Student: What is the target, and where does the binder sit?

Tutor: It is the outer-membrane lipoprotein LolB from Undibacterium. A 76-residue minibinder lays its second and third helices across LolB's strands and an adjoining loop. All structures and shifts in binding here are computed, not measured.

Student: The target sequence is: MPSIFSRPLPSMMAVIFCAISLSGCQSLSPVAHVQKNINQTAEQSDAFSCSGKLFIRYNIQGKPQQFPGRFDWSQQKDKLEIQIYSPVGQTIARVTEQPEQASLEQPGKPAIVSANLDQLLEEVLRYPLPASGMKGWLQGKIKNADGQFILLNPEDQSLEQSGWKLRFASWYAAGKPKRIDISGYTEQAGEVIIQIVLEAED

The starting binder, our first reference, is: MDLEKVIDKAAKKVGANTDSKLYKLLKEYHLDIMPGPYGVQVLESAYEMIEDPELKKFLKKLKKEYKKEVEKERNQ

In silico complex, binder last:
Amino acid sequence: MPSIFSRPLPSMMAVIFCAISLSGCQSLSPVAHVQKNINQTAEQSDAFSCSGKLFIRYNIQGKPQQFPGRFDWSQQKDKLEIQIYSPVGQTIARVTEQPEQASLEQPGKPAIVSANLDQLLEEVLRYPLPASGMKGWLQGKIKNADGQFILLNPEDQSLEQSGWKLRFASWYAAGKPKRIDISGYTEQAGEVIIQIVLEAED
Amino acid sequence: MDLEKVIDKAAKKVGANTDSKLYKLLKEYHLDIMPGPYGVQVLESAYEMIEDPELKKFLKKLKKEYKKEVEKERNQ
């Protein structure tokens, strides 16, 4: 059949060598790099900040409760500061954690002080929140079995961390989480549902 | 349905300054966290926790008008 005689191209020197080459190959490499990020351990970040919207649903003695808010999150190696506002920007609370102290301040009320953030929040709320986990989740990171941070690929995905169900439901173009839904059953407050929408920029 | 246009229209009908910081923050919260035809009534119940009577009064008016505007858009 003449197909075996399809014209082997004579070597056309002059045309040879247009830089035809380059565009097609690169599409495969970017896909491979994205997949590698799923399994890479992430370096621990010394500084991170974000702002966002927060809505918590829970139960007190069987009665449904809601907390609508906005927050500013400023995280450093040795310090965490969380400013909490109403949906229209009224100051509600400030939470600070340092290596051996955590505090909550509210307008017109005495400060509440505890040894660390987890202890502080459980004393104030009377039910656990996954605040330690949020330090990574707000960055698109989770911890593996060895306690190391892993950077997530920026896609709609669900997983479980320390008894909490997570859905990273949407992402900004730069791989920053946009919508994070968190839920967990607690003995003190029943099902706790936390909805977070991060701002695009600090 | 363009919920941003619908809520802006409802807000203007109840006399809100849609360029105000307060309204813009409220709209942004609604569209991000509780988008939908009844999202304002969820915001109204959440604001009862913060105890601001002027905001409560405004949200009640906005809720009522927003429901009307959403219904108009559905019938188009």

In the first trial, does predicted binding go down after the binder changes Tyr29→Phe, Asp32→His and Tyr47→Phe?

Tutor: Yes, sharply, and no reliable pose emerges. On helix 2, Tyr29 hydrogen-bonds to the backbone of target Leu54 and Gly69, and Asp32 forms a salt bridge with target Lys53. Tyr47 makes no lasting contact, so losing the Tyr29 hydroxyl or the Asp32 charge may be responsible.

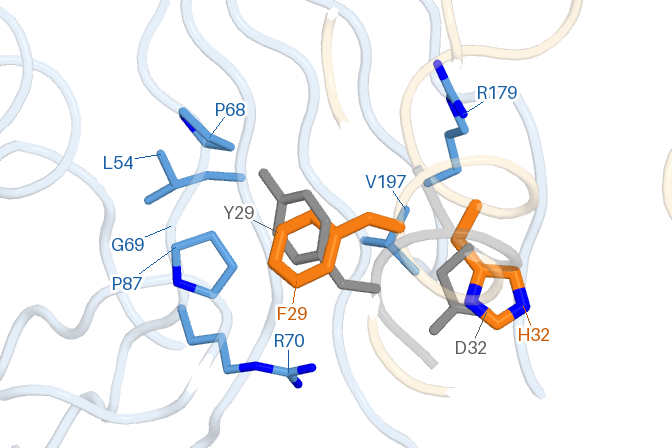
Tyr29→Phe and Asp32→His near target Leu54, Gly69 and Val197, with old side chains gray, new ones orange and target residues blue. These views use one predicted model apiece and draw its polar contacts as dashes; the description keeps to bonds found in a majority of the models.

Student: With Ala46→Val and Tyr47→Asp, is predicted binding stronger or weaker?

Tutor: Neither; about equal, so the reference stays. On helix 3, Ala46 only grazes target Pro68, while valine rests against Pro68 and Pro87 without evident benefit. Position 47 remains unengaged.

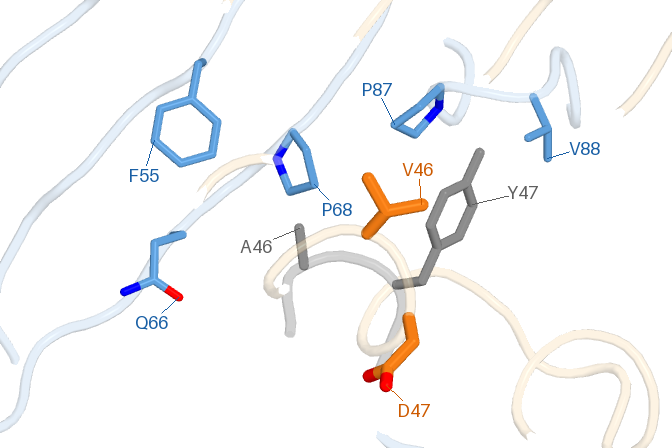
Ala46→Val and Tyr47→Asp, with target Pro68 and Pro87.

Student: Do Tyr29→Trp and Ile50→Thr bring stronger binding than the reference's?

Tutor: No, predicted binding weakens greatly, with no dependable pose. Loop residue Ile50 hardly meets LolB, but Tyr29 nestles among target Lys53, Pro68, Gly69, Arg70 and Pro87, where tryptophan may not fit.

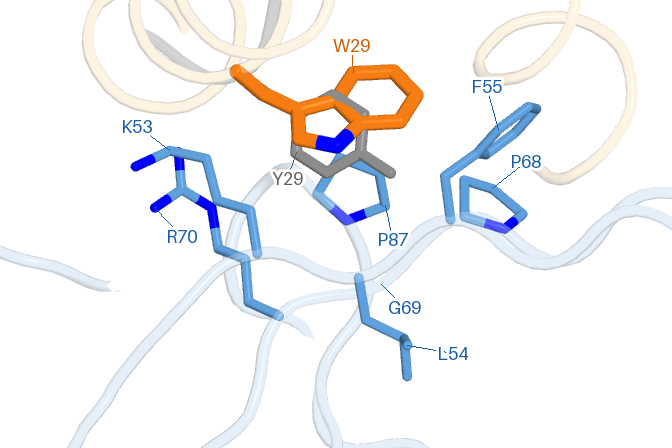
Tyr29→Trp laid onto the earlier pose, by target Pro68, Gly69 and Pro87.

Student: If we swap in Leu26→Lys, Glu28→Asp and Met34→Ile, does the binder hold on differently?

Tutor: Yes, it is predicted to lose much of its hold, and its placement becomes uncertain. Lysine puts charge where Leu26 meets target Val88, aspartate shortens the reach to Glu28's salt-bridge partners, target Lys53 and Arg70, and isoleucine adds branching beside target Phe55. Any could hurt.

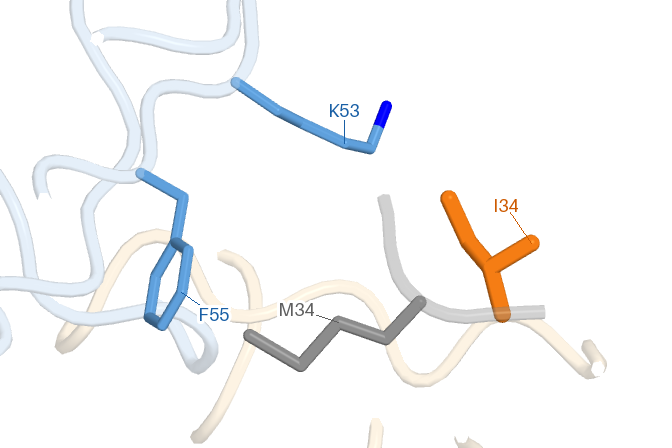
Met34→Ile laid onto the earlier pose, by target Lys53 and Phe55.

Student: After Ser45→Ala and Glu51→Asp, does predicted binding go down?

Tutor: No, it goes up, and this becomes the reference. Ser45, on helix 3, hydrogen-bonds to target Gln66, whereas alanine lies against Phe55, Gln66 and Pro68, a largely nonpolar patch that plausibly suits a methyl group. Loop residue Asp51 gains a salt bridge to target Arg7, so either change could contribute.

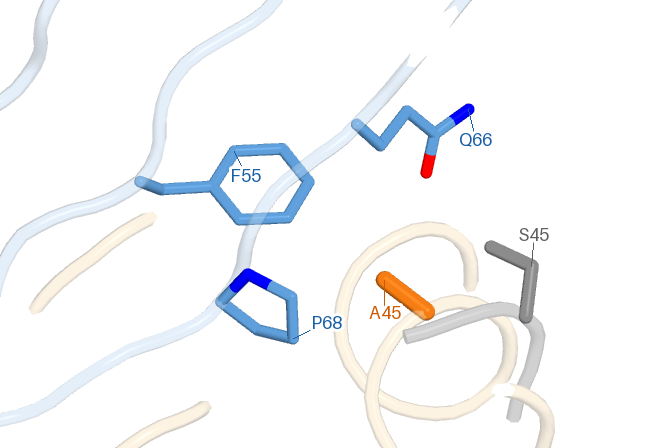
Ser45→Ala by target Phe55, Gln66 and Pro68, with the old binder laid onto the new pose.

Student: Pick the word for Met34→Gln, Gln41→Val and Ile50→Val: stronger or weaker?

Tutor: Much weaker, by prediction. Met34 rests on target Phe55, while polar glutamine only brushes target Gln195. Position 41 still meets target Gln66 and position 50 stays marginal, so the lost nonpolar contact is one possible cause.

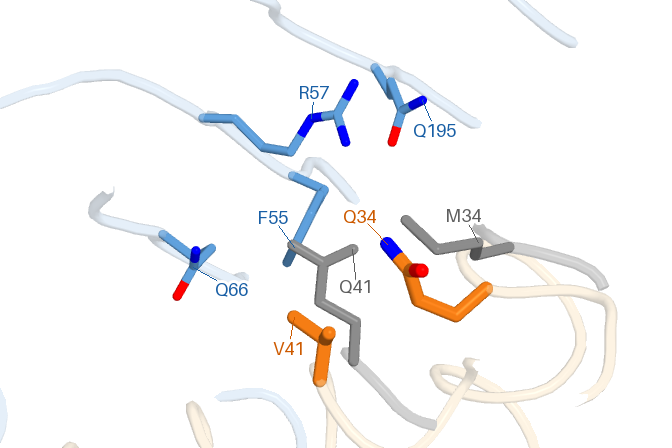
Gln41→Val and Met34→Gln, with target Phe55, Gln66 and Gln195.

Student: Do Leu25→Arg and Asp51→Leu strengthen binding?

Tutor: No, predicted binding weakens. Arg25, on helix 2, adds a hydrogen bond to target Val88's backbone but loses leucine's packing against target Arg70, perhaps through charge repulsion. Leu51 gives up the bridge to target Arg7.

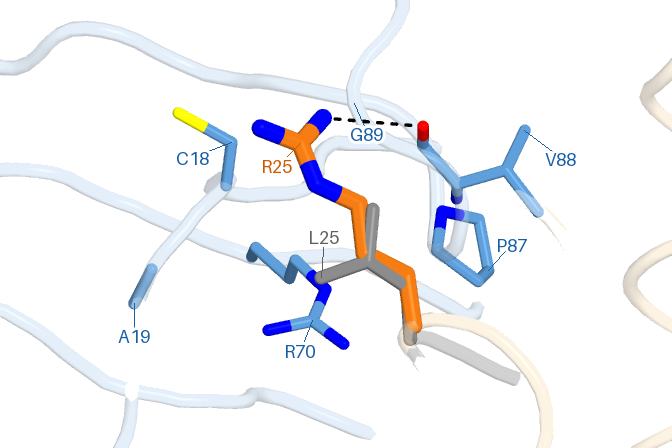
Leu25→Arg near target Arg70 and Val88.

Student: With Tyr29→Gln and Ala46→Trp swapped in, does the hold differ?

Tutor: Yes, the predicted hold is far poorer, without a trustworthy pose. Glutamine probably cannot reproduce Tyr29's ring packing and hydrogen bonds, and tryptophan may crowd target Pro87, which Ala46 touches.

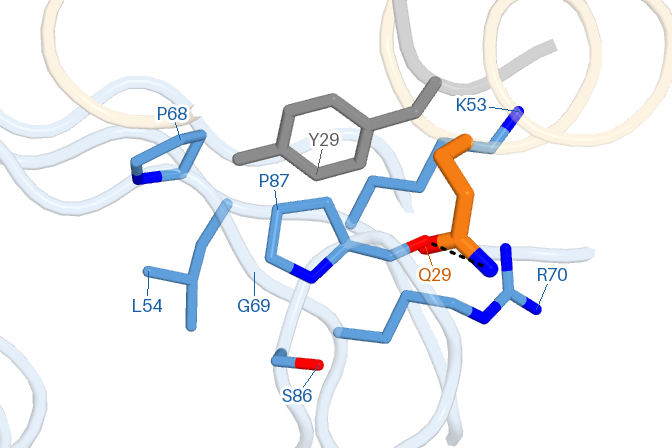
Tyr29→Gln, with target Leu54, Gly69 and Pro87.

Student: Does predicted binding fall after Leu25→Ile and Ala45→Ser?

Tutor: Yes, it falls, and the binder shifts. Ile25 keeps target Val88 but loses both packing and a backbone hydrogen bond with target Arg70. Ser45 trades alanine's packing for a hydrogen bond to target Gln66. Either could matter.

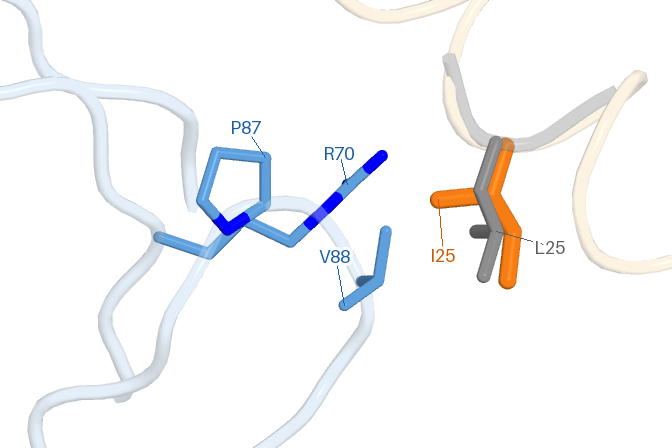
Leu25→Ile near target Arg70 and Val88.

Student: Stronger or weaker with Leu22→Gln and Gln41→Ser?

Tutor: Stronger, as computed, making this the reference. Gln22 meets target Val88 as leucine does, while Ser41 loosens contact with target Gln66. Binder Pro35 replaces Met34 against target Phe55. These contacts don't clearly explain the gain.

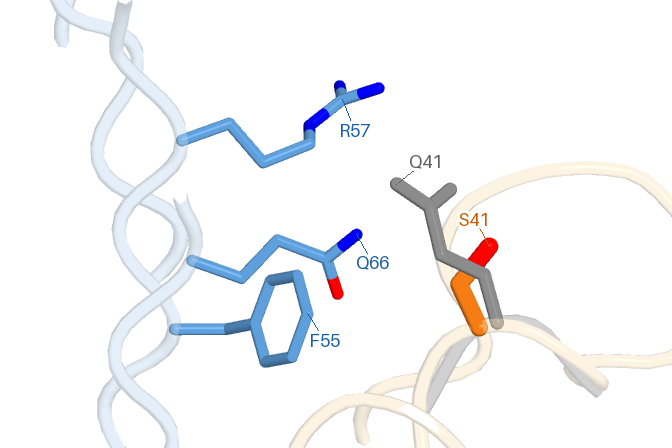
Gln41→Ser, with target Phe55, Arg57 and Gln66.

Student: Do Leu25→Phe and Ala46→Leu bring stronger binding?

Tutor: No, predicted binding weakens greatly. Phe25 still touches target Arg70 but loses the backbone hydrogen bond to it and the contact with target Val88. Leu46 presses on target Pro68 and Pro87, which alanine only skims. The added bulk may unseat the helices.

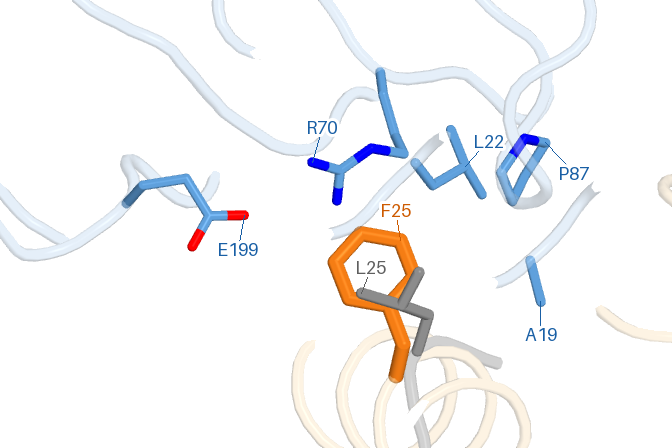
Leu25→Phe near target Arg70 and Pro87, with the old binder laid onto the new pose.

Student: If we swap in Ser41→His and Met49→Ile, is the predicted hold different?

Tutor: Not really, so the reference stays. His41, like serine, only grazes target Phe55 and Gln66. On helix 3, Ile49 keeps methionine's contacts with target Pro68 and Ser86 but loses Phe67. A new backbone hydrogen bond from binder Asp32 to target Arg179 may compensate.

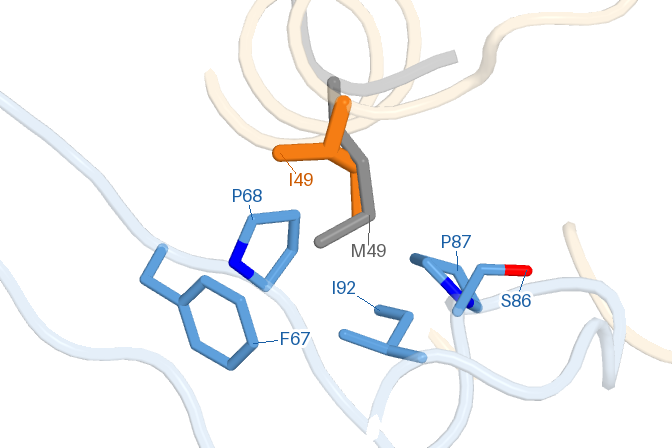
Met49→Ile by target Phe67, Pro68 and Ser86, with the old binder laid onto the new pose.

Student: After Asp32→Asn and Ala45→Leu, does predicted binding drop?

Tutor: Yes, steeply, leaving the pose unresolved. Asparagine lacks the charge for the bridge to target Lys53, and leucine may overfill alanine's space against target Phe55, Gln66 and Pro68.

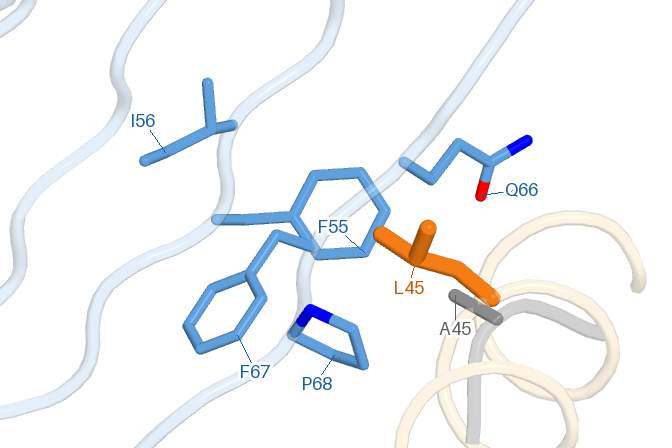
Ala45→Leu laid onto the earlier pose, by target Phe55, Gln66 and Pro68.

Student: Which word fits Ile33→Val with Asp52→Ala: stronger or weaker?

Tutor: Weaker, in the prediction. On helix 2, Ile33 covers target Lys53, Leu54 and Phe55. Valine loses Leu54, though its backbone gains a hydrogen bond to target Arg179. Position 52 stays peripheral, so reduced packing is the likelier cause.

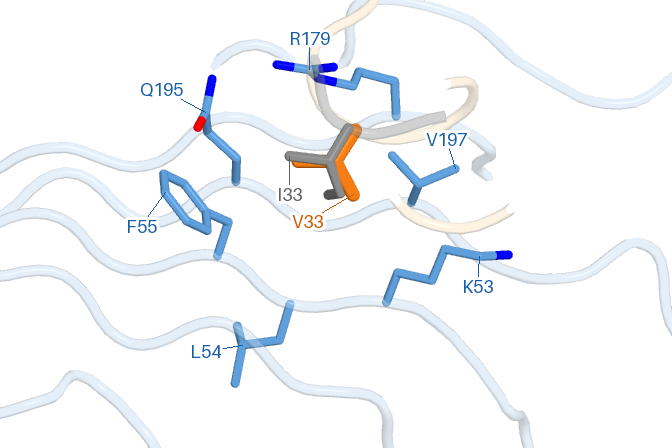
Ile33→Val near target Lys53, Leu54, Phe55 and Arg179.

Student: Do Lys12→Gln, Val14→Thr and Ser41→His strengthen binding?

Tutor: Yes, stronger binding is predicted, and this becomes the reference. His41 now lies against target Phe55, Arg57 and Gln66. Binder Tyr38 reaches Arg57 too, and the Ile33 and Pro35 backbones hydrogen-bond to target Gln195 and Arg179. The helix 1 changes make no lasting contact but may help indirectly, since histidine paired with Ile49 brings no gain.

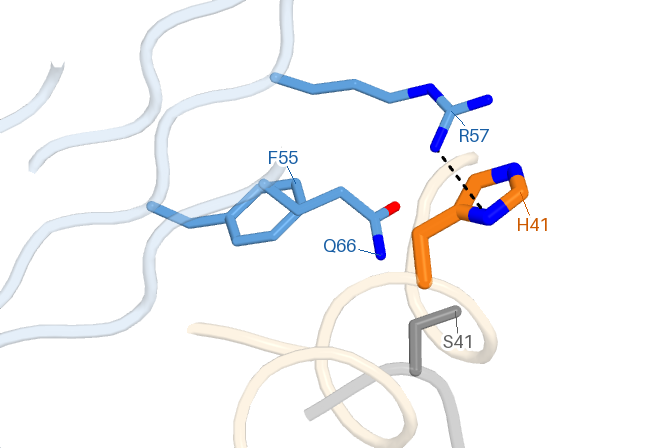
Ser41→His, with target Phe55, Arg57 and Gln66.

Student: Does swapping in Gln22→Tyr and Met49→Tyr alter the hold?

Tutor: Yes, much of the predicted hold goes. Tyr22 still meets target Val88, while Tyr49 keeps target Phe67 and Pro68 but loses Ser86. The new Ile33, Pro35 and Tyr38 contacts vanish as others form, suggesting the rings disturb the fit.

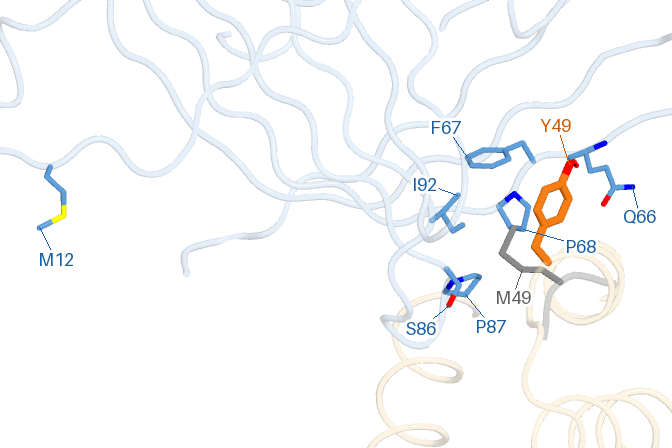
Met49→Tyr near target Phe67, Pro68 and Ser86.

Student: Does predicted binding decline after Tyr29→Phe, Tyr38→Met and Val42→Tyr?

Tutor: Yes, greatly. Phe29 retains the ring packing but cannot hydrogen-bond to target Leu54 and Gly69. Met38 and Tyr42 broaden their contacts around target Phe55, so the missing hydroxyl is the leading suspect, though it isn't tested alone.

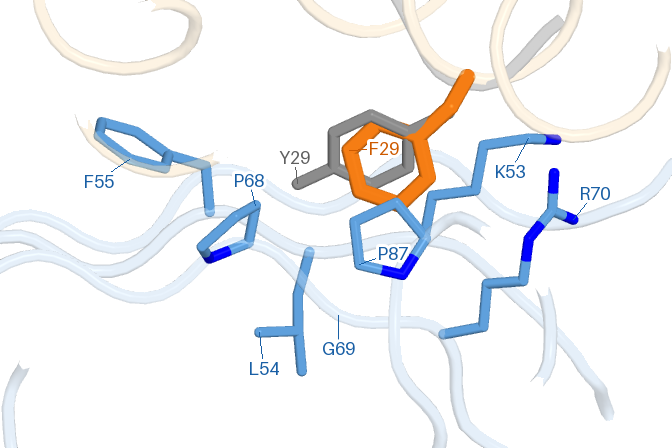
Tyr29→Phe by target Leu54, Pro68 and Gly69.

Student: Stronger or weaker with Leu25→Phe and Ala45→Val?

Tutor: Far weaker, as modelled, with no settled pose. Phenylalanine may fit poorly where Leu25 meets target Arg70 and Val88, and branched valine may crowd alanine's neighbors, target Gln66 and Pro68.

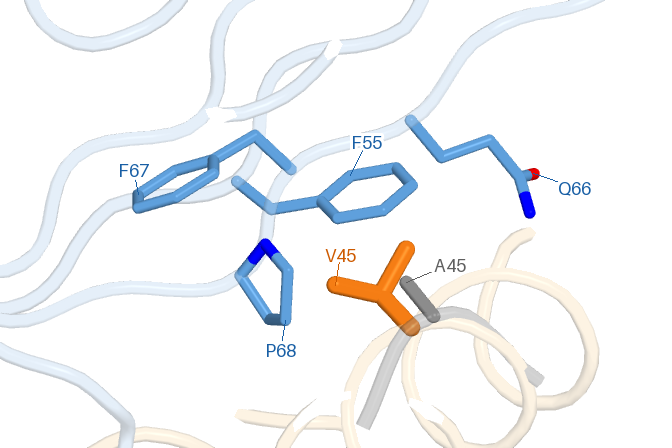
Ala45→Val laid onto the earlier pose, by target Gln66 and Pro68.

Student: Which design is best overall?

Tutor: The one carrying Lys12→Gln, Val14→Thr, Leu22→Gln, Gln41→His, Ser45→Ala and Glu51→Asp, predicted to bind far better than the start. Its sequence is: MDLEKVIDKAAQKTGANTDSKQYKLLKEYHLDIMPGPYGVHVLEAAYEMIDDPELKKFLKKLKKEYKKEVEKERNQ

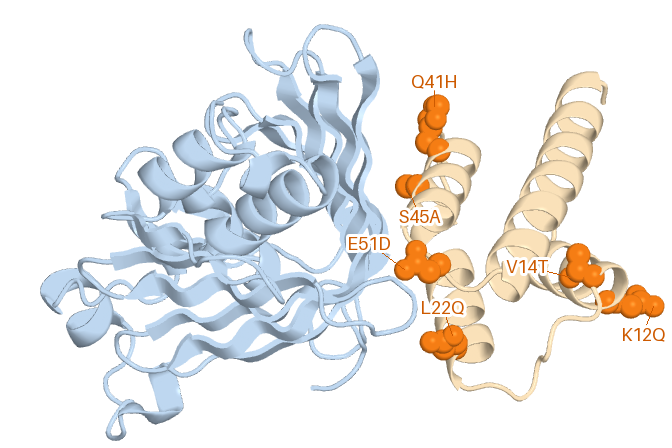
The final complex, target pale blue and binder pale orange, with side chains that differ from the start as orange spheres.

Student: What does LolB want from a binder?

Tutor: The changes come in groups, so individual roles are inferred. On helix 2, the predictions favor Tyr29, whose hydroxyl reaches the target's backbone, Leu25 against target Arg70 and Val88, and Ile33 over target Leu54 and Phe55. They also favor keeping acidic Glu28 and Asp32 beside target Lys53.

On helix 3, they favor small, nonpolar Ala45 against target Pro68, His41 by target Phe55 and Arg57 alongside the helix 1 changes, and methionine or perhaps isoleucine at 49. They disfavor designs that replace Tyr29 or Leu25, neutralize Asp32, enlarge Ala45, or put large side chains at 46 or tyrosine at 49.